The target was phosphomevalonate dehydratase from Nitrososphaerota.

Target sequence: MNVKIIVRGKTKGTLLVSKNPINFLGGIDKKTGLVRDKNHDLFGKNLANKVLVFPFGVGSSVGAYTIYSLKYNKCAPLAMICLKADITTASGCAISNIPLVVAQKQDYESLRDGQQVSLDAVSGKLL

Starting minibinder sequence: ESDSDEETVESILDVIYNFAKDSEDQKKIIKIILDVLKSGNPEEPKYILEKLLEENPDFKFFIQ

The predicted pose of the binder on its target:
């Protein structure tokens, strides 16, 4: 499938799929990658070394610092795939060298939790 | 490590100039990015900040 590139990079990995927006500041433990928001569908999951799929980010712009802290602590996602890129997520991924792409709705809805993918956010391809 | 930092600066500028839809979003993004980088933990963010400001001197006005 074709994707819109927001932050360049290439990776391969396992999809971790959420149907809910992510509040990076309030919902994620920046030191471990653990999802701490008890009301989120990823509660108890770990973002580390996954290709993270979620519709968009919500919450404070301080969430960009959380994304950077995840990368510094070596527990960040390998990449992010969104329905739309918000300013906070885009800023955090740019600072952190985390590939970020936007998928069209039909393609986004075809992504399955646990699926193995190859993301080329240089040519704009997800396989 | 300096090649990785150059890629980071390029990604930051891409988001500022190609992702942002207007000048208001550009200002918000610059502010967010500089706030994270100036937090200074660890020193690696400060190196990226120094390189970004070297290439884009006018961004320093968002630090104040």
């Amino acid at each position: 499938m074709n994707v819109k590139i927001i932050v360049r990079g290439k990776t391969k990995g396992t999809l971790l799929v959420s149907k809910n927006p992510i509040n990076f500041l309030g919902g994620i433990d920046k030191k471990t990658g653990l999802v701490r928001d008890k009301n989120h569908d990823l509660f108890g999951k770990n973002l580390a070394n996954k290709v993270l799929v979620f519709p968009f980010g919500v919450g404070s712009s301080v969430g960009a610092y959380t994304i950077y802290s995840l990368k510094y602590n070596k527990c960040a996602p390998l990449a992010m795939i969104c329905l739309k890129a918000d300013i906070t997520t885009a800023s955090g991924c740019a600072i952190s060298n985390i590939p970020l792409v936007v998928a069209q709705k039909q393609d986004y809805e075809s992504l399955r939790d646990g699926q193995q993918v190859s993301l080329d956010a240089v040519s704009g391809k997800l396989l | 490590e300096s090649d990785s930092d150059e890629e980071t600066v390029e990604s930051i500028l891409d988001v500022i100039y190609n992702f942002a839809k207007d000048s208001e979003d550009q200002k918000k993004i610059i502010k967010i990015i500089l706030d994270v980088l100036k937090s200074g933990n660890p020193e690696e963010p400060k190196y990226i900040l120094e390189k970004l400001l070297e290439e884009n001197p006018d961004f320093k006005f968002f630090i104040q």

All structures and binding effects described here were predicted by computation rather than measured.

Trial 1 introduced V15K, V36M and S39T into the starting binder, and predicted engagement with the target was severely impaired. Binder Val15, in helix 1, had rested against target Ala90 and Ala94. In helix 2, Val36 had sat among target Ala64, Tyr65, Tyr68 and Ile95, while Ser39 had grazed Tyr65. The variant could not be placed reliably, so its contacts were unknown. A charge or a longer side chain may have fitted poorly at the valines' nonpolar sites.

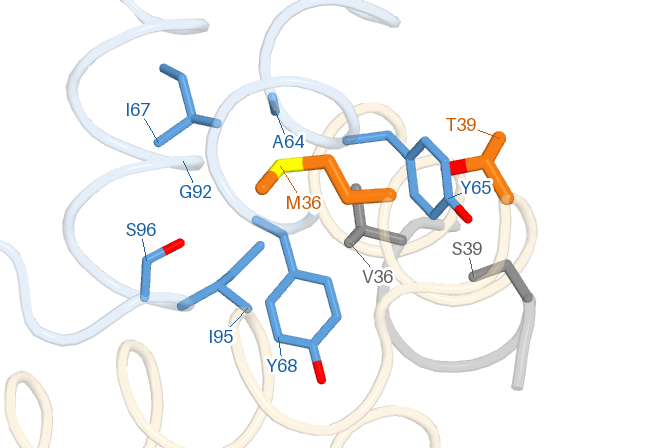
V36M and S39T are overlaid on the earlier pose near target Ala64, Tyr65, Tyr68 and Ile95, with old side chains gray, new ones orange and target residues blue. The close-ups each come from a single predicted structure, whose polar contacts are dashed; the description keeps to bonds found in a majority of the models.

The trial 2 variant, carrying T8A, I32T and P42D, was predicted to bind far worse than the starting sequence. Binder Thr8 had contacted target Ile95, Ile32 had lain against target Ser61 and Ser91, and the loop residue Pro42 had met target Tyr72. No dependable arrangement of the complex emerged. All three edits removed nonpolar surface, a plausible cause, but their effects could not be separated.

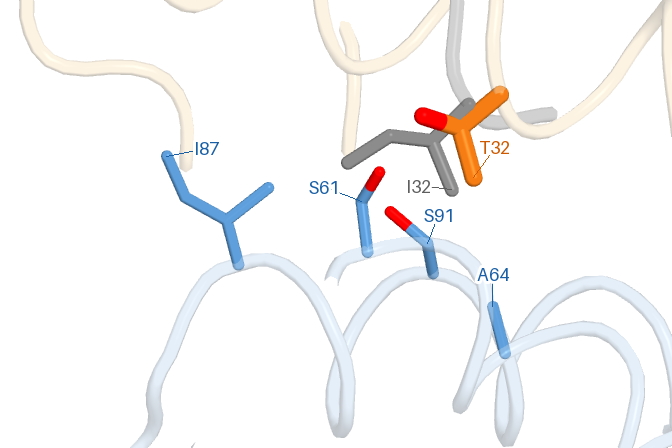
I32T is shown with target Ser61, Ala64, Ile87 and Ser91.

In trial 3, the modelled interaction between the target and the S4R, F19W and D25F variant suffered greatly. Binder Phe19 had occupied a site formed by target Ile6, Ala85, Asp86, Ile87 and Ala90. Binder Asp25 had also touched Ile87, and Ser4 had only brushed target Asn97. Tryptophan may have been too large for the phenylalanine's site, although the variant's position was too uncertain to assign a cause. The starting sequence was retained.

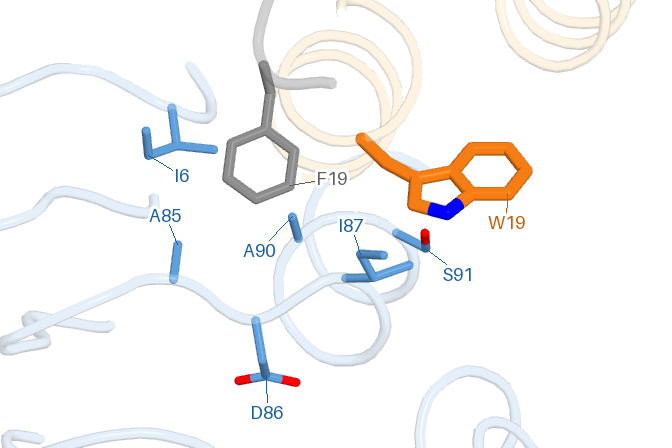
F19W is overlaid on the earlier pose among target Ile6, Ala85, Asp86, Ile87, Ala90 and Ser91.

When the binder took on G40A and P42D in trial 4, its predicted engagement was enhanced. Gly40, at the end of binder helix 2, had made no steady contact, whereas alanine placed a methyl group against target Tyr68. Binder Asp42 kept the proline's packing against target Tyr72 and formed hydrogen bonds to both tyrosines, whose hydroxyls are good partners for a carboxylate. These gains apparently outweighed the loss of a salt bridge between binder Asp14 and target Arg8. P42D had also appeared in trial 2, so its effect could not be judged apart from its companions. Both edits were carried forward into the parent sequence, the best design so far and the basis for comparison.

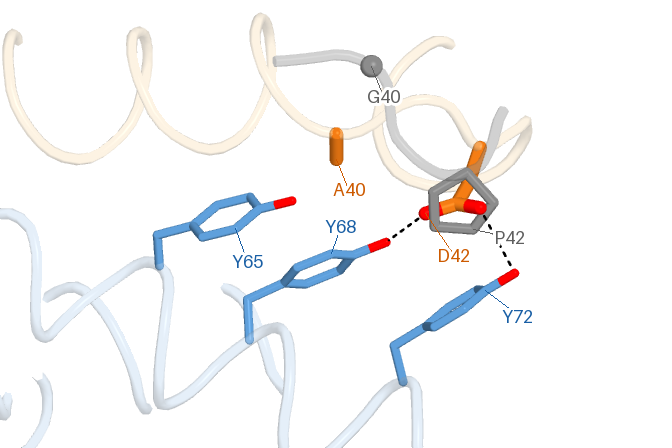
P42D and G40A are shown with target Tyr65, Tyr68 and Tyr72.

The K31R, L37V and S39R variant of trial 5 was predicted to bind better than the parent sequence. Binder Ser39 had contacted only target Tyr65, but Arg39 reached Val62 as well, consistent with the packing that arginine's long side chain can offer. Binder position 31 had no steady contact before or after, and Val37 gave up the leucine's marginal contact with target Ile95. Elsewhere, the Asp14 salt bridge returned, and binder Asp25 and Ile48 gained contacts with target Ile87 and Ile95, respectively. Binder Ile29 lost its contact with Ile87, and Asp42 no longer engaged target Tyr72. Arg39 offered the most direct explanation, but it was not tested alone. All three edits entered the parent sequence.

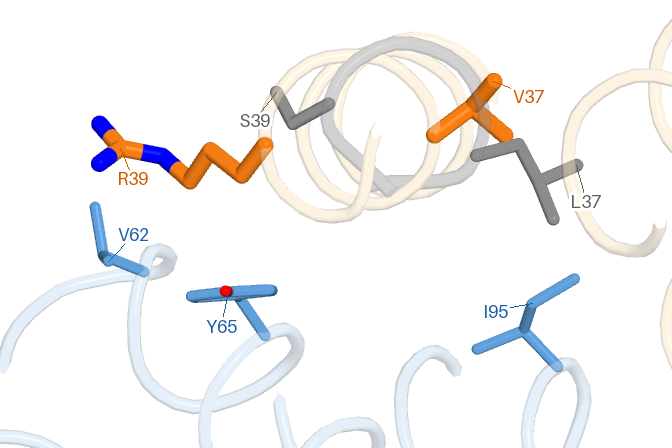
S39R and L37V are shown with target Val62, Tyr65 and Ile95.

In trial 6, the computed interaction with the F19I and R39S variant suffered heavily. Binder Ile19 retained only target Ile6 from the broad site that phenylalanine had covered, suggesting that a shorter, β-branched side chain could not span it. Reverting binder position 39 to serine kept target Tyr65 but gave up Val62, and binder Ile12 also lost target Ile95. Reduced packing at both edited sites may have contributed.

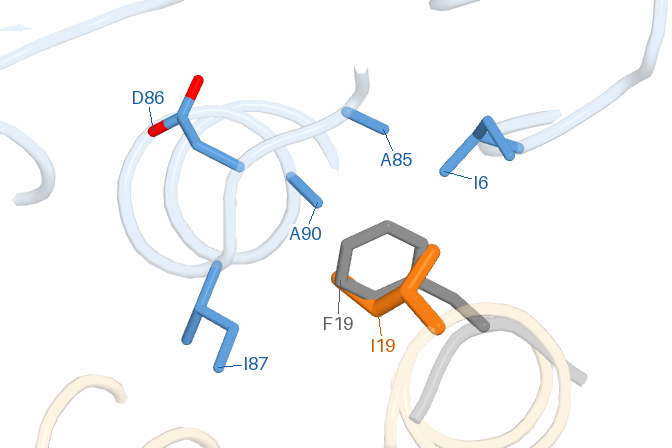
F19I is shown with target Ile6, Ala85, Asp86, Ile87 and Ala90.

With S11N and N18Q in trial 7, the binder's predicted engagement was roughly preserved. In helix 1, Asn11 kept the serine's contact with target Ala94, added Val7 and hydrogen-bonded to Asn97. Binder Asn18 had lacked a steady partner, but the longer Gln18 lay against target Ile6 and hydrogen-bonded to the backbone of Ile5 and Ile6. Binder Ile29 and Asp42 gained packing, while Ile12, Phe19 and Asp25 lost some. These exchanges may have cancelled out, and the edits were not kept.

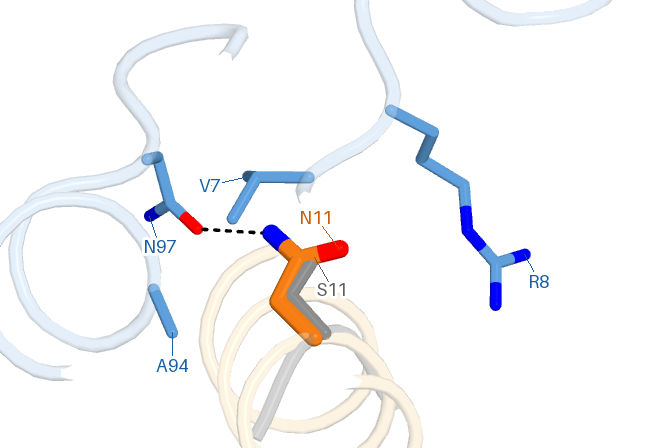
S11N is shown with target Val7, Arg8, Ala94 and Asn97.

The E1M and D25S variant of trial 8 was expected to bind about as well as the parent sequence, which was retained. Binder position 1 made no steady contact as either residue. Binder Asp25 had leaned on target Ile87, whereas the shorter serine scarcely reached it, suggesting that this contact contributed little.

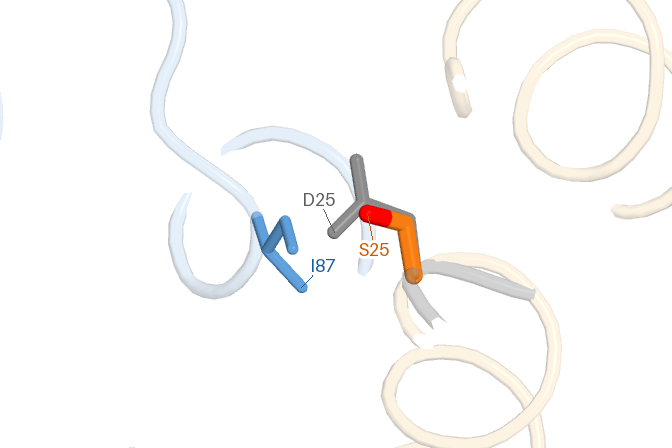
D25S is shown with target Ile87.

In trial 9, the modelled interaction with the S4E, E6K and E7K variant was essentially unaffected. Binder Glu4 made a hydrogen bond to target Asn97 that serine had lacked. Binder position 6 remained without a steady partner, and position 7 only skimmed Asn97 with either charge. Exposure to water may have limited the value of these polar changes, and none was adopted.

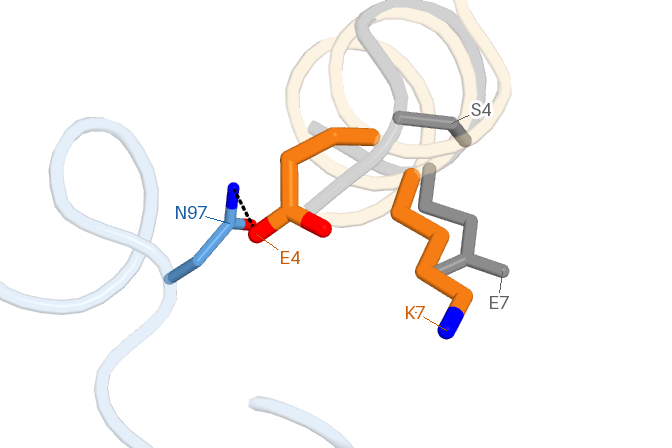
S4E and E7K are shown with target Asn97.

When the binder acquired S11N, D35N and N41P in trial 10, its computed engagement stayed about level. Asn11 again added target Val7 and Asn97 to its contact with Ala94. Binder Asn35 lost the aspartate's faint contact with target Val62, while Pro41 brought a previously unengaged loop position against target Tyr72. As in trial 7, binder Ile29 and Asp42 gained packing while Ile12 lost target Ile95. The added contacts brought no clear advantage, and the parent sequence stood.

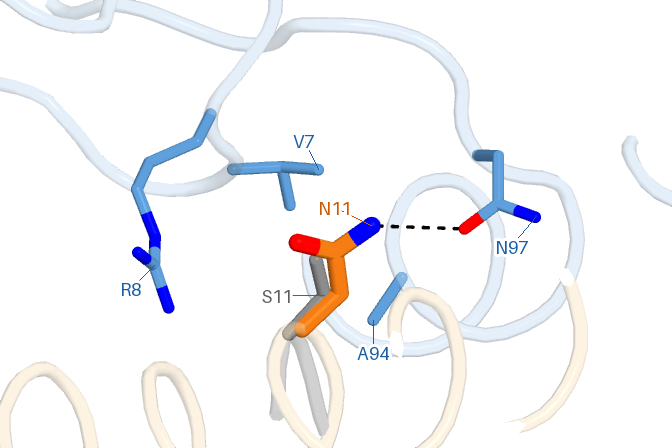
S11N is drawn beside target Val7, Arg8, Ala94 and Asn97.

The E7Q and S11Y variant of trial 11 was predicted to bind much like the parent sequence. Binder Tyr11 spread over target Val7, Arg8, Ala94 and Asn97, where serine had met only Ala94, and Gln7 lost the glutamate's slight contact with Asn97. Position 11 apparently had room for a ring, but the contacts did not explain why wider coverage gave no gain. Neither edit was kept.

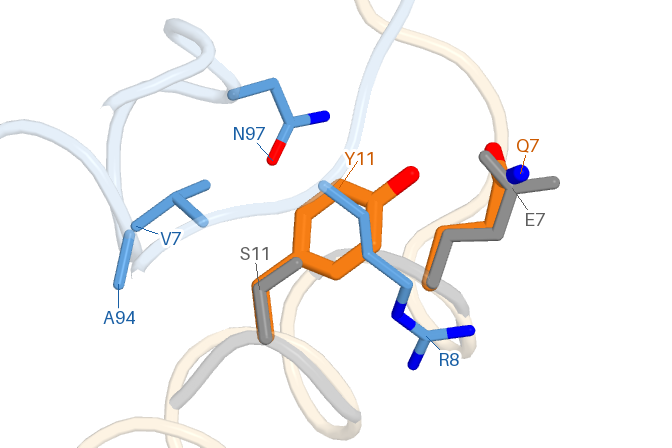
S11Y and E7Q are shown with target Val7, Arg8, Ala94 and Asn97.

In trial 12, the predicted interaction with the F19S and K28E variant suffered severely. Binder Ser19 held none of the phenylalanine's contacts, and Glu28 lost the lysine's packing against target Ile87. The hydrogen bond from binder Thr8 to target Asn97 also disappeared, as did the contact between binder Ile48 and target Ile95. Both edits withdrew nonpolar surface from around Ile87, which probably loosened the wider interface.

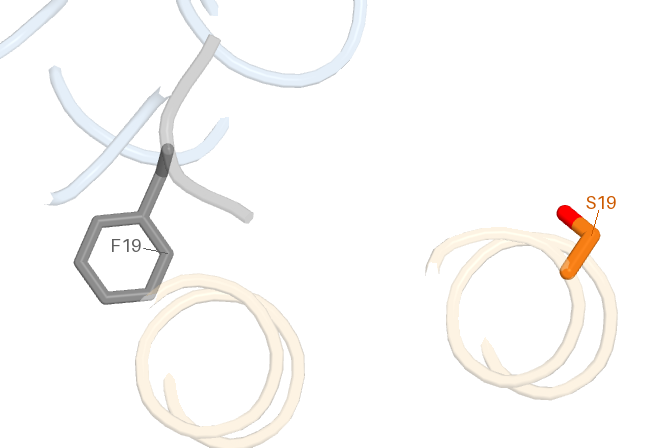
F19S is shown with the old binder overlaid on the new pose, with no target residue near enough to be drawn.

With F19L and D35E in trial 13, the binder's expected engagement was largely preserved. Leu19 kept target Ala85 and Ile87 but lost Ile6, Asp86 and Ala90. Binder Glu35 reached further than aspartate, turning a faint contact with target Val62 into packing and hydrogen-bonding to Ser61, while binder Ile12 lost target Ile95. Leucine may have served better than isoleucine or serine because it still covered Ile87, or Glu35 may have offset a loss. The parent sequence was unchanged.

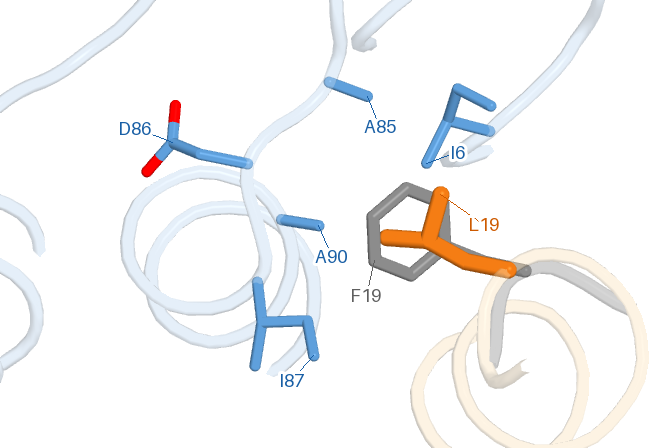
F19L is shown with target Ile6, Ala85, Asp86, Ile87 and Ala90.

The I33L and D42E variant of trial 14 was computed to bind about as well as the parent sequence. Binder Leu33 met target Ser91 and Ile95, just as isoleucine had. Binder Glu42 exchanged the aspartate's hydrogen bond to target Tyr68 for a hydrogen bond and packing with Tyr72, and binder Ile48 lost target Ile95. Both edits conserved side-chain character, which probably explained the tolerance. Neither was carried forward.

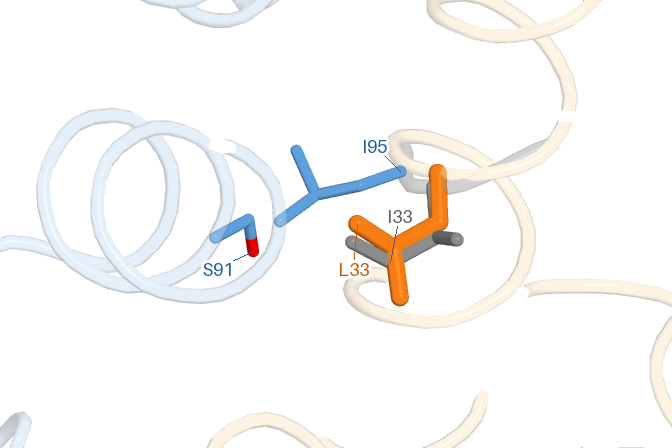
I33L is shown with target Ser91 and Ile95.

In trial 15, the modelled interaction with the S4E, S11N and N18Q variant was little affected. Binder Asn11 repeated its contacts with target Val7, Ala94 and Asn97, and Gln18 again met target Ile6 and bonded to its backbone. Binder position 4, unengaged as serine, only grazed Asn97 as glutamate. The surrounding gains and losses matched those of trial 7, again suggesting a trade of contacts, and the parent sequence was retained.

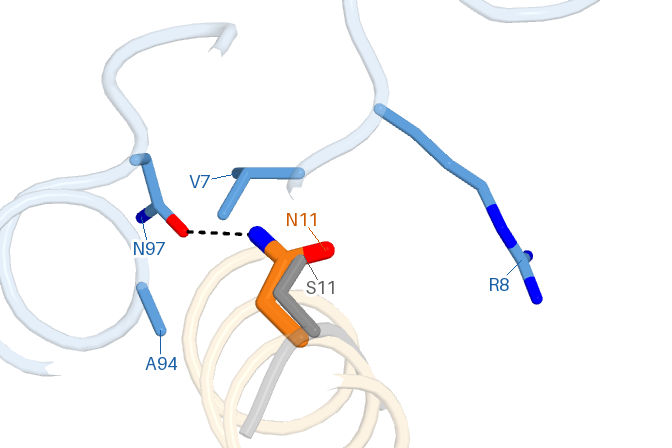
S11N appears with target Val7, Arg8, Ala94 and Asn97.

When the binder took on E10Y, V36Y and P45I in trial 16, its predicted engagement was greatly impaired. Binder Glu10 had formed a salt bridge with target Arg8, Val36 had nestled among target Ala64, Tyr65, Tyr68 and Ile95, and Pro45 had rested on Tyr68. No trustworthy model of the new contacts was obtained. As in trial 1, a larger residue at position 36 may have caused crowding, although the lost charge or proline could also have mattered.

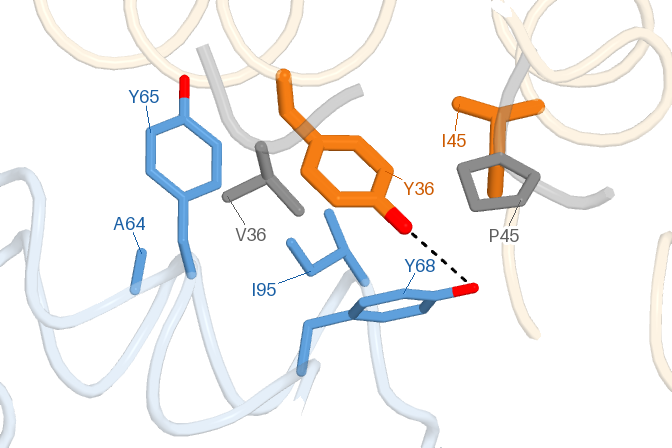
V36Y and P45I are shown with target Ala64, Tyr65, Tyr68 and Ile95.

The best design overall came from trial 5. It carried K31R, L37V, S39R, G40A and P42D, had a confidently modelled interface and was predicted to bind far better than the starting sequence.

Final sequence: ESDSDEETVESILDVIYNFAKDSEDQKKIIRIILDVVKRANDEEPKYILEKLLEENPDFKFFIQ

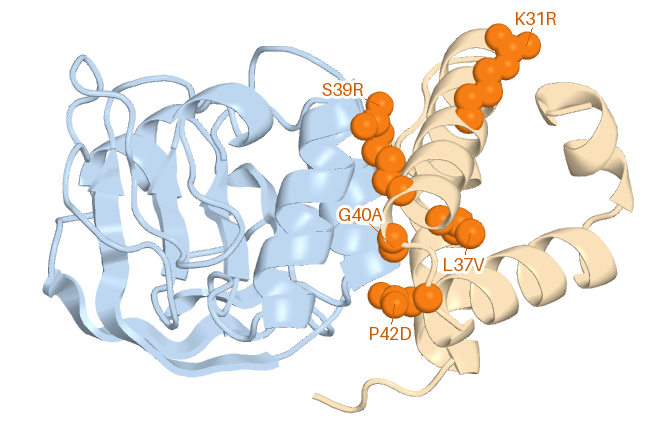
The whole final complex is shown with the target pale blue, the binder pale orange and the side chains that differ from the start as orange spheres.

The predictions favored a binder that covered the target's helical face with well-fitted nonpolar side chains. Binder Phe19 spanned the site around target Ile6, Ala85 and Ile87, and the compact Val36 sat among target Ala64, Tyr65, Tyr68 and Ile95. Binder Thr8, Ile12, Val15, Lys28, Ile32, Ile33 and Ile48 covered the target helix from Ile87 to Ile95, while binder Glu10 and Asp14 paired with target Arg8. The predicted gains came with grouped edits near the target's tyrosines: a long arginine at binder position 39, a small alanine at 40 and a hydrogen-bonding carboxylate at 42.

The predictions tolerated leucine at binder position 33, and at 19 alongside Glu35, but did not reward extra contacts from positions 4, 11, 18 or 41. They disfavored variants with tryptophan, isoleucine or serine at 19, a bulkier residue at 36, lysine at 15 or threonine at 32. Each of these was tested only alongside other edits, so the firmest cautions were the recurring ones, against uncovering the Phe19 site and enlarging Val36.